Designing a minibinder for a GST N-terminal domain protein

A tyrosine on one of the target's helices stands out at this site, its ring touched by side chains from separate helices of the starting binder. The target is a GST N-terminal domain-containing protein from Alphaproteobacteria, and the binder has 72 residues. All structures and outcomes here are computed, and none has been checked by experiment.

Target sequence: MKLLYTVTSPIARKCRIMARELNLMDQIEEVITTTRSEDALIMKNNPNGMVPTLETDEGFNIVESMAICNYLEKQSNNKEFITQDEKKYWQIYALDSIASQTFESIVSRARERIYKPEEFHYPDGIKHEQGRAERTLDLLEKESPNYIDTFNKLHVTIGLCGLVLDNVFPNEEWKNNRRNLANIYESFMKRDSFSDTIIKKD

Starting binder: MKYTEKELKMAIRMMGGFGDGEEYFKELLDKLSDEYLNRIFQVLRDYLENLKIDPEYVAEQMQEIAFEGEKQ

The predicted pose of the binder on its target:
């Protein structure tokens, strides 16, 4: 399988981390691409030009990070990472879908700060995305303790939320009154899958 | 010089993306020749003078120039 990514995409990094946690790296080639030119490598696999994109061994493409992660789970026999309790699996999946939307709101707000001069920020849009993230972080704080006894995909998604918040918004106190999320983030940062996906010199 | 400290901080932030890359690109920029630095900062200035350019395309262009210069 080929996983197309950019070195700086936090959404593609989720799939790279999942592939490592699922013990699939002997079956996955990670392929760096650009995403903004008409001749970018990714246009052959995803005409939308977005990472992550997974090319399967059968030659079809899966786009969108949750869809890719679900496909990767089906390729794995890591029963410690994937609960064998069918009801708990779907409860984790449901909560991870909320965490994934939280992640998208955080990333959307972060793009304003990363790529736009401050005088061109849209304050009402930023406030709206921040409100979405704050409400769903509070939900995740409340609900996640029931599902984090072993390291799983919810740790990965929440950990990446925390990573972007700390790196892009270092003056924000997102961990205040969110001890469960802070513990999840700390656990995530200790994983080899996190350190092995940091941008490194060759 | 041929770039300000504000320009340098903005270039590192844009190339580094969502945080993990800032240290890597900061170190890379410190090692690049003036030829590659001039190309990178010209791309950034063209963006800042014409905000109709896609800023993520601008970030990719700066990254590609930096990777090219690293190989030299």
């Amino acid at each position: 399988m080929k996983l197309l990514y950019t070195v700086t995409s936090p959404i593609a990094r989720k799939c790279r981390i999942m592939a490592r946690e699922l013990n699939l790296m002997d079956q996955i080639e990670e392929v760096i691409t650009t995403t903004r030119s008409e001749d970018a490598l990714i246009m052959k696999n995803n005409p939308n030009g977005m990472v992550p994109t997974l090319e399967t061994d059968e030659g079809f493409n899966i786009v969108e990070s949750m869809a890719i992660c679900n496909y990767l789970e089906k390729q794995s026999n890591n029963k410690e990472f994937i609960t064998q309790d069918e009801k708990k699996y779907w409860q984790i999946y449901a909560l991870d879908s909320i965490a994934s939307q939280t992640f998208e709101s955080i990333v959307s707000r972060a793009r304003e700060r990363i790529y736009k001069p401050e005088e061109f920020h849209y304050p009402d849009g930023i406030k709206h995305e921040q409100g979405r993230a704050e409400r769903t972080l509070d939900l995740l704080e409340k609900e996640s303790p029931n599902y984090i006894d072993t390291f799983n995909k919810l740790h990965v998604t929440i950990g990446l939320c925390g990573l972007v918040l700390d790196n892009v918004f270092p003056n924000e106190e997102w961990k205040n009154n969110r001890r469960n999320l802070a513990n999840i983030y700390e656990s995530f940062m200790k994983r080899d899958s996190f350190s092995d996906t940091i941008i490194k010199k060759d | 010089m041929k770039y300000t400290e504000k320009e340098l901080k903005m270039a590192i932030r844009m190339m580094g993306g969502f945080g993990d890359g800032e240290e890597y690109f900061k170190e890379l920029l410190d090692k690049l020749s003036d030829e590659y630095l001039n190309r990178i900062f010209q791309v950034l200035r063209d963006y800042l003078e014409n905000l109709k350019i896609d800023p993520e395309y601008v970030a990719e262009q700066m990254q590609e120039i930096a990777f090219e210069g690293e190989k030299q």

That tyrosine is the target's Tyr115. Each design is compared with the working design, the best so far. Mutated residues are always the binder's, and the residues they touch are the target's.

1. Are Phe18 to Leu and Tyr57 to Lys positive, negative or null for affinity? Phe18, in a loop, lies against Pro10, Val107, Ala110, Arg111, Ile114 and Val164, while Tyr57 in helix 4 rests on Arg36. Positive, the prediction says, and both are kept. Leu18 retains Pro10, Arg111 and Ile114, Lys57 still meets Arg36, and the binder's Gly19 gains a backbone hydrogen bond to the target's Thr8. A smaller side chain may let the loop settle, though either mutation could be responsible.

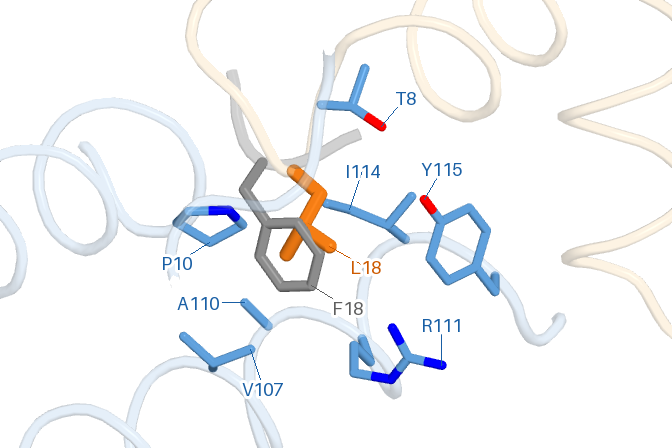
Phe18 to Leu near Pro10, Arg111 and Ile114, with the old side chain gray, the new one orange and target residues blue. In every panel, a dashed line is a polar contact in that particular model; the text follows the consensus of the predictions, so the two can differ.

2. What consequence do Phe25 to Leu and Phe67 to Leu have? Phe25 in helix 2 grazes Thr8 and Ile199, and Phe67 in helix 4 leans on Lys201. Predicted binding becomes much weaker, so both are dropped. Neither leucine holds a contact, and the Gly19 hydrogen bond disappears. The rings may provide reach or support the binder's own fold.

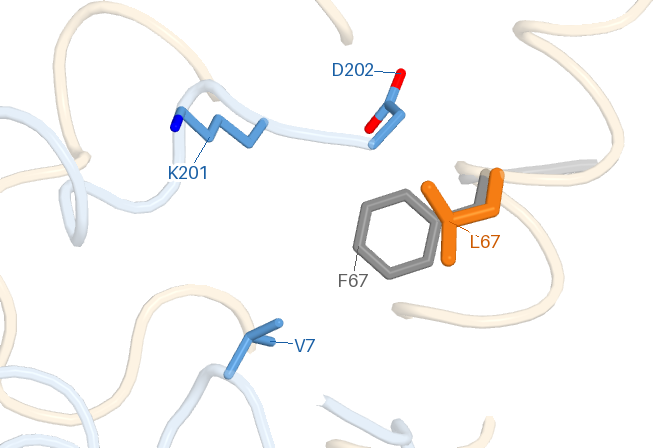
Phe67 to Leu, with the target's Val7 and Lys201.

3. Are Glu60 to Asp and Phe67 to Tyr neutral? Glu60 in helix 4 hydrogen-bonds to Thr35 and to the backbone of Thr35 and Arg36, and Phe67 contacts Lys201. No, they are predicted to be highly detrimental. Asp60 only brushes that loop, and Tyr67 skims Val7. Aspartate keeps the charge but is one carbon shorter, probably too short for those bonds, though the tyrosine may share the blame.

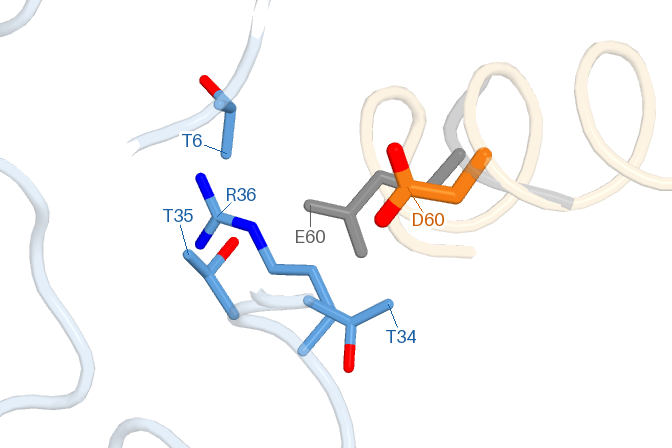
Glu60 to Asp, beside the target's Thr34, Thr35 and Arg36.

4. Would a variant with Asp20 to Trp and Ala59 to Phe bind better or worse? Asp20, in the loop, forms a salt bridge with the target's Arg13 and touches Leu163; Ala59 in helix 4 hardly reaches Tyr115. Worse; predicted binding drops. Trp20 covers Leu163, Asn167 and Phe194, and Phe59 meets Tyr115. The added packing apparently cannot repay the lost charge pair, or the rings are too bulky.

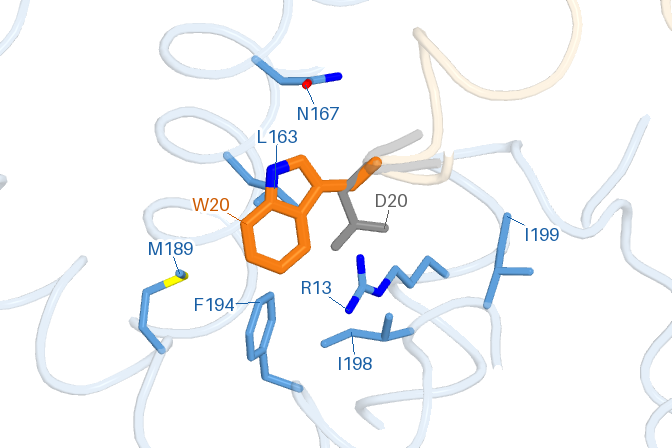
Asp20 to Trp, among the target's Arg13, Leu163, Asn167 and Phe194.

5. How do Arg13 to Met, Met14 to Val and Pro55 to Trp change binding? In helix 1, the binder's Arg13 lies on Ile114 near Arg113 and hydrogen-bonds to the Val168 backbone, while Met14 grazes Ile114 and Tyr115. Pro55 in helix 4 sits against Tyr115. They severely erode predicted binding. No reliable bound arrangement emerges, so new contacts cannot be read. Losing arginine's hydrogen bonding and crowding Tyr115 are both plausible causes.

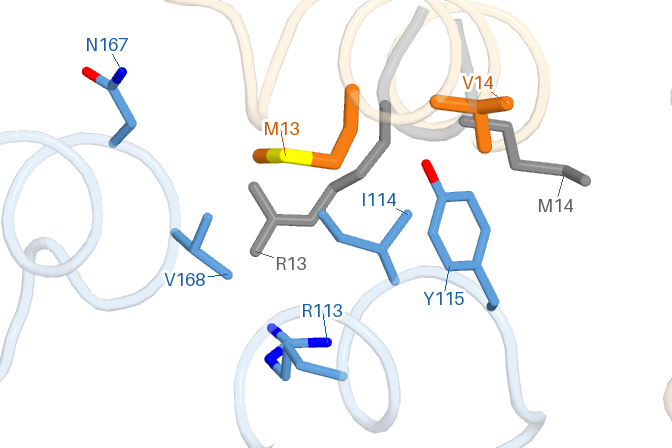
Arg13 to Met and Met14 to Val, near the target's Ile114, Tyr115 and Val168.

6. How would you rate Gly19 to Thr with Pro55 to Leu? Gly19 bonds backbone to backbone with Thr8, and Pro55 touches Tyr115. Strongly negative, by prediction. Again the binder's placement is uncertain. Glycine permits backbone angles that threonine resists, and proline may fix the start of helix 4, so either loss could distort the binding surface.

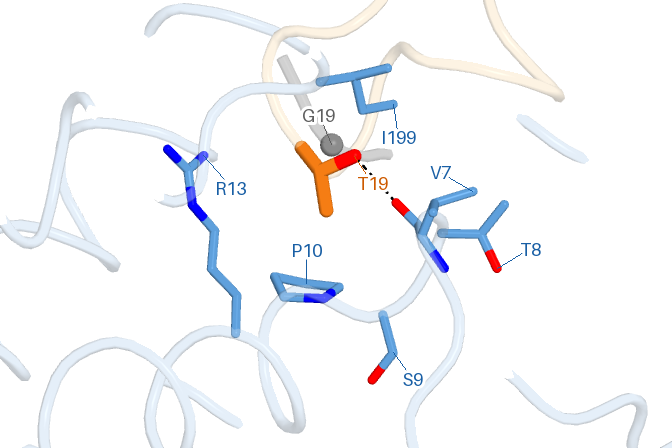
Gly19 to Thr, near the target's Thr8 and Pro10.

7. What follows from Lys57 to Gln and Glu64 to His? Lys57 lies along Arg36, and Glu64, further down helix 4, brushes Thr34. Binding is expected to weaken. Gln57 still meets Arg36, while His64 has no lasting partner. Such small contact changes do little to explain the result.

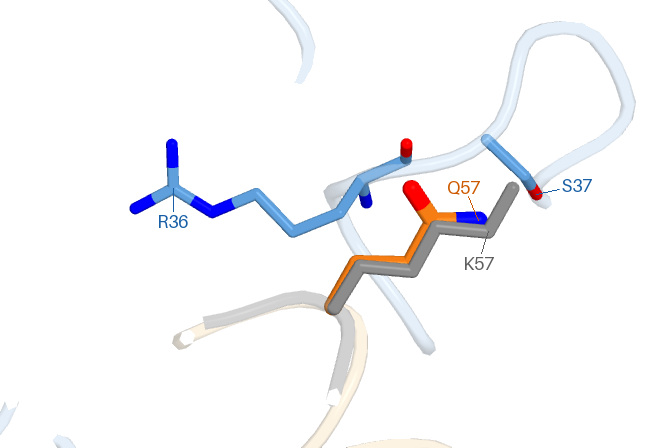
Lys57 to Gln, beside the target's Arg36 and Ser37.

8. Is the pairing of Asp34 to Glu and Glu70 to Tyr neutral? The binder's Asp34 in helix 3 has no regular partner, and Glu70 in helix 4 rests on Lys201. Yes, about neutral in the model, and the working design stays. Glu34 remains out of contact and Tyr70 keeps Lys201, which suggests that these peripheral positions tolerate some change.

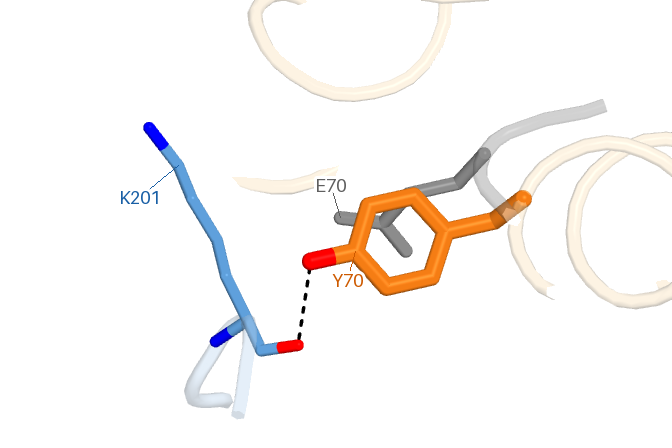
Glu70 to Tyr, beside the target's Lys201.

9. Should a variant with Met14 to Leu and Glu22 to Lys bind better or worse? Met14 lightly touches Ile114 and Tyr115, and Glu22 in helix 2 has no stable contact. Better; predicted binding improves, and both carry forward. Leu14 settles against Tyr115, Lys22 grazes Asn167, and the binder's Leu18 adds Ala110 and Tyr115. Hydrogen bonds from the binder's Gly19 and Tyr47 are lost. Closer nonpolar packing around Tyr115 may outweigh them, although Lys22 could also contribute.

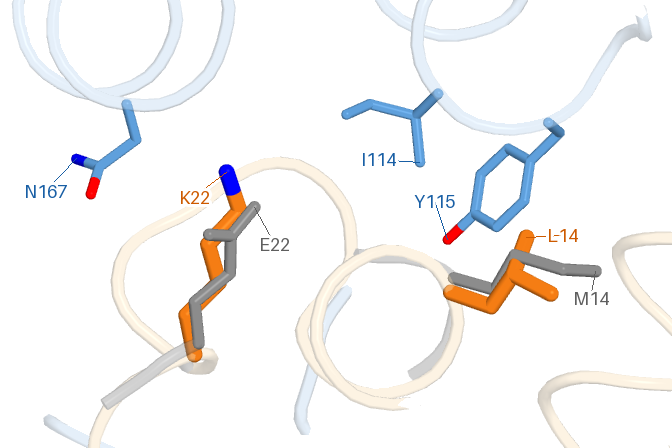
Met14 to Leu and Glu22 to Lys, with the target's Ile114, Tyr115 and Asn167.

10. What do Tyr24 to Leu and Phe67 to Ile do to binding? Tyr24 in helix 2 spans Ile199, Lys200 and Lys201, and Phe67 now rests on Val7. They sharply erode it in the model. Leu24 keeps only Ile199, and Ile67 loses touch with the target. A broad ring probably covers the lysines' long carbon chains better than leucine, but the two losses cannot be separated.

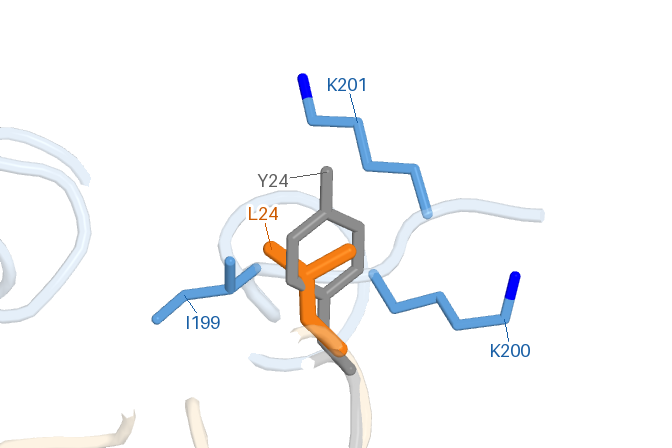
Tyr24 to Leu, against the target's Ile199, Lys200 and Lys201.

11. Are Leu14 to Met and Lys57 to Tyr positive, negative or null? Both restore starting residues, at positions touching Tyr115 and Arg36 respectively. Negative, most likely, according to the prediction. Both contacts persist, and the binder's Tyr47 regains its bond to the Tyr115 backbone, but Leu18 leaves Tyr115. This fits the idea that the two leucines work together, without ruling out a cost from Tyr57.

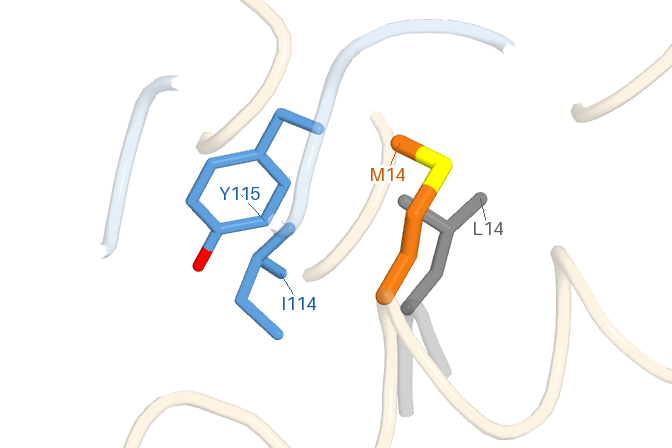
Leu14 to Met, near the target's Ile114 and Tyr115.

12. What is the consequence of Met10 to Tyr, Lys52 to Ser and Glu70 to Arg? Met10 in helix 1 and Lys52 in a loop currently hold no contact, and Glu70 skims Lys201. Predicted binding becomes stronger, and all three join the working design. Tyr10 just reaches Pro117, Arg70 brushes Lys200, and Ser52 stays free. The binder's Arg13 gains hydrogen bonds to the backbone of Arg113 and Lys116, and its Glu27 forms a salt bridge with Lys201. The benefit therefore seems indirect, with no single mutation identifiable as the cause.

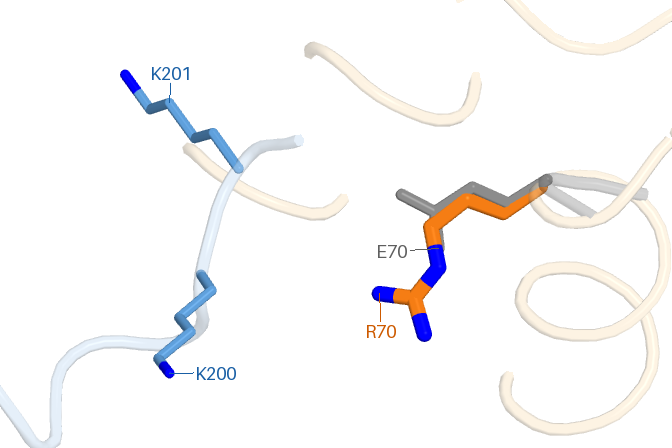
Glu70 to Arg, near the target's Lys200 and Lys201.

13. Are Gly16 to Ser and Asp54 to Tyr neutral changes? Gly16 in helix 1 grazes Thr8, and Asp54, in the loop before helix 4, forms a salt bridge with Arg36. No, the model finds them very detrimental. Ser16 still grazes Thr8, but Tyr54 finds no partner, and the binder's Arg13 loses its bonds to Arg113 and Lys116. Removing a negative charge beside Arg36 is a likely cost, and serine may also shift helix 1.

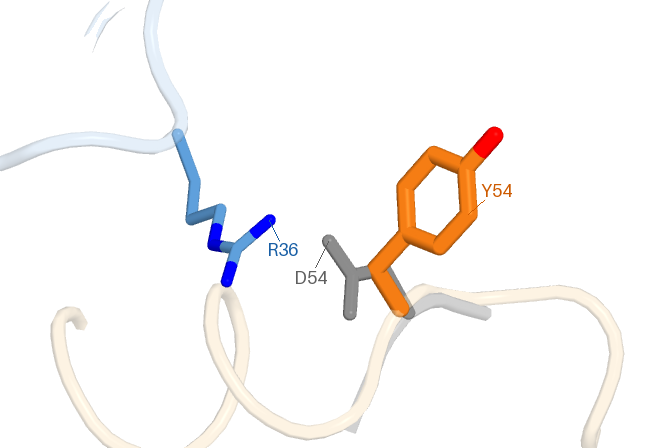
Asp54 to Tyr, beside the target's Arg36.

14. Is binding better or worse with Phe67 to Leu and Arg70 to Met? Phe67 contacts Val7, and Arg70 lightly touches Lys200. Worse; computed binding falls. Neither new side chain keeps a contact. Leucine, isoleucine and tyrosine at 67 all appear in poorer designs, suggesting that phenylalanine's size and nonpolar tip both matter, though it is never changed alone.

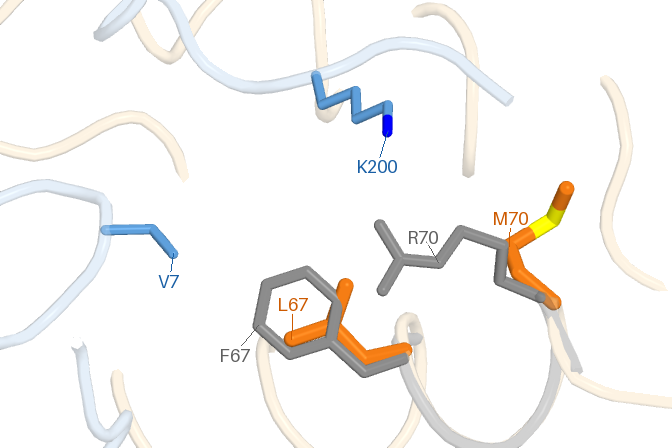
Phe67 to Leu and Arg70 to Met, with the target's Val7 and Lys200.

15. How do Gly17 to Asp and Lys57 to His alter binding? Gly17, in the loop, sits in loose contact with Thr8, Ile114 and Tyr115, and Lys57 lies on Arg36. They erode predicted binding. Asp17 presses against Ile114, and His57 keeps Arg36. The binder's Gly19 regains its bond to Thr8, but Leu18 loses Ala110 and Tyr115. A carboxylate beside nonpolar Ile114 may push the loop out of place.

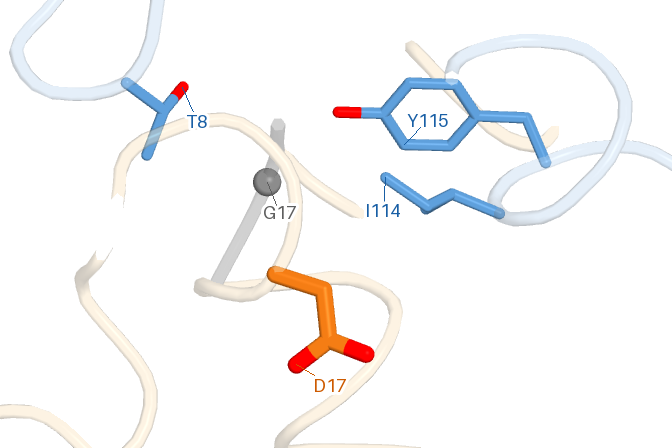
Gly17 to Asp, among the target's Thr8, Ile114 and Tyr115.

16. How do Leu18 to Arg and Glu27 to Leu rate for affinity? Leu18 nestles among Pro10, Ala110, Arg111, Ile114 and Tyr115, and Glu27 in helix 2 pairs with Lys201. Strongly negative, in the prediction. Arg18 loses Tyr115 and brings positive charge close to Arg111, while Leu27 gives up the salt bridge. Repulsion and the lost charge pair probably both hurt.

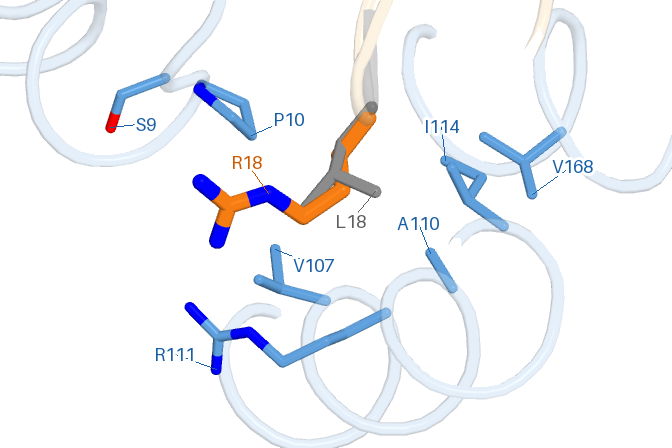
Leu18 to Arg, among the target's Pro10, Ala110, Arg111 and Ile114.

Design 12 is the best overall, with a confidently modelled interface and far better predicted binding than the start. It carries Tyr10, Leu14, Leu18, Lys22, Ser52, Lys57 and Arg70.

Final binder: MKYTEKELKYAIRLMGGLGDGKEYFKELLDKLSDEYLNRIFQVLRDYLENLSIDPEKVAEQMQEIAFEGRKQ

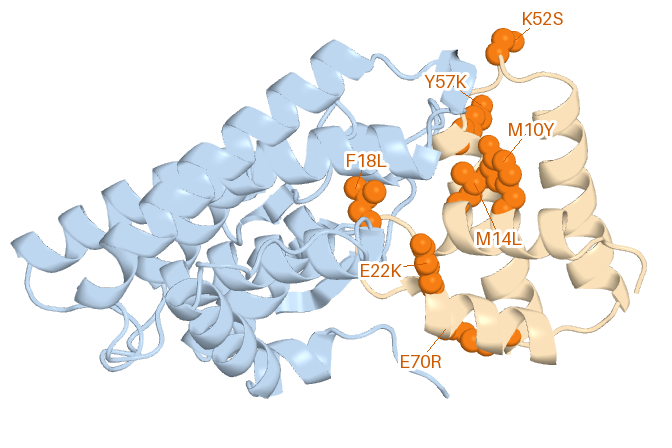
The whole final complex, with the target pale blue, the binder pale orange and side chains that differ from the start as orange spheres.

What does this target want? Mutations come in groups, so each preference is an inference. Around the target's Ile114 and Tyr115, the predictions favor compact nonpolar side chains: leucine at binder positions 14 and 18, and proline at 55. The binder's Arg13 supplies hydrogen bonds to the neighboring target backbone.

The target's positive charges favor acidic partners: Asp20 for its Arg13, Glu27 for Lys201, Asp54 for Arg36, and the untested Glu56 for Arg36 and Arg111. The binder's Glu60 needs its full length to reach Thr35 and Arg36. Lysine is preferred at 57, although the contacts do not show why. Aromatic Tyr24 and Phe67 suit the target's Ile199 to Lys201 stretch and Val7 respectively.

The predictions argue against replacing the binder's glycines at 16, 17 and 19, putting positive charge at 18, swapping its aromatic rings for smaller side chains at 24, 25 and 67, or trading salt bridges for bulk.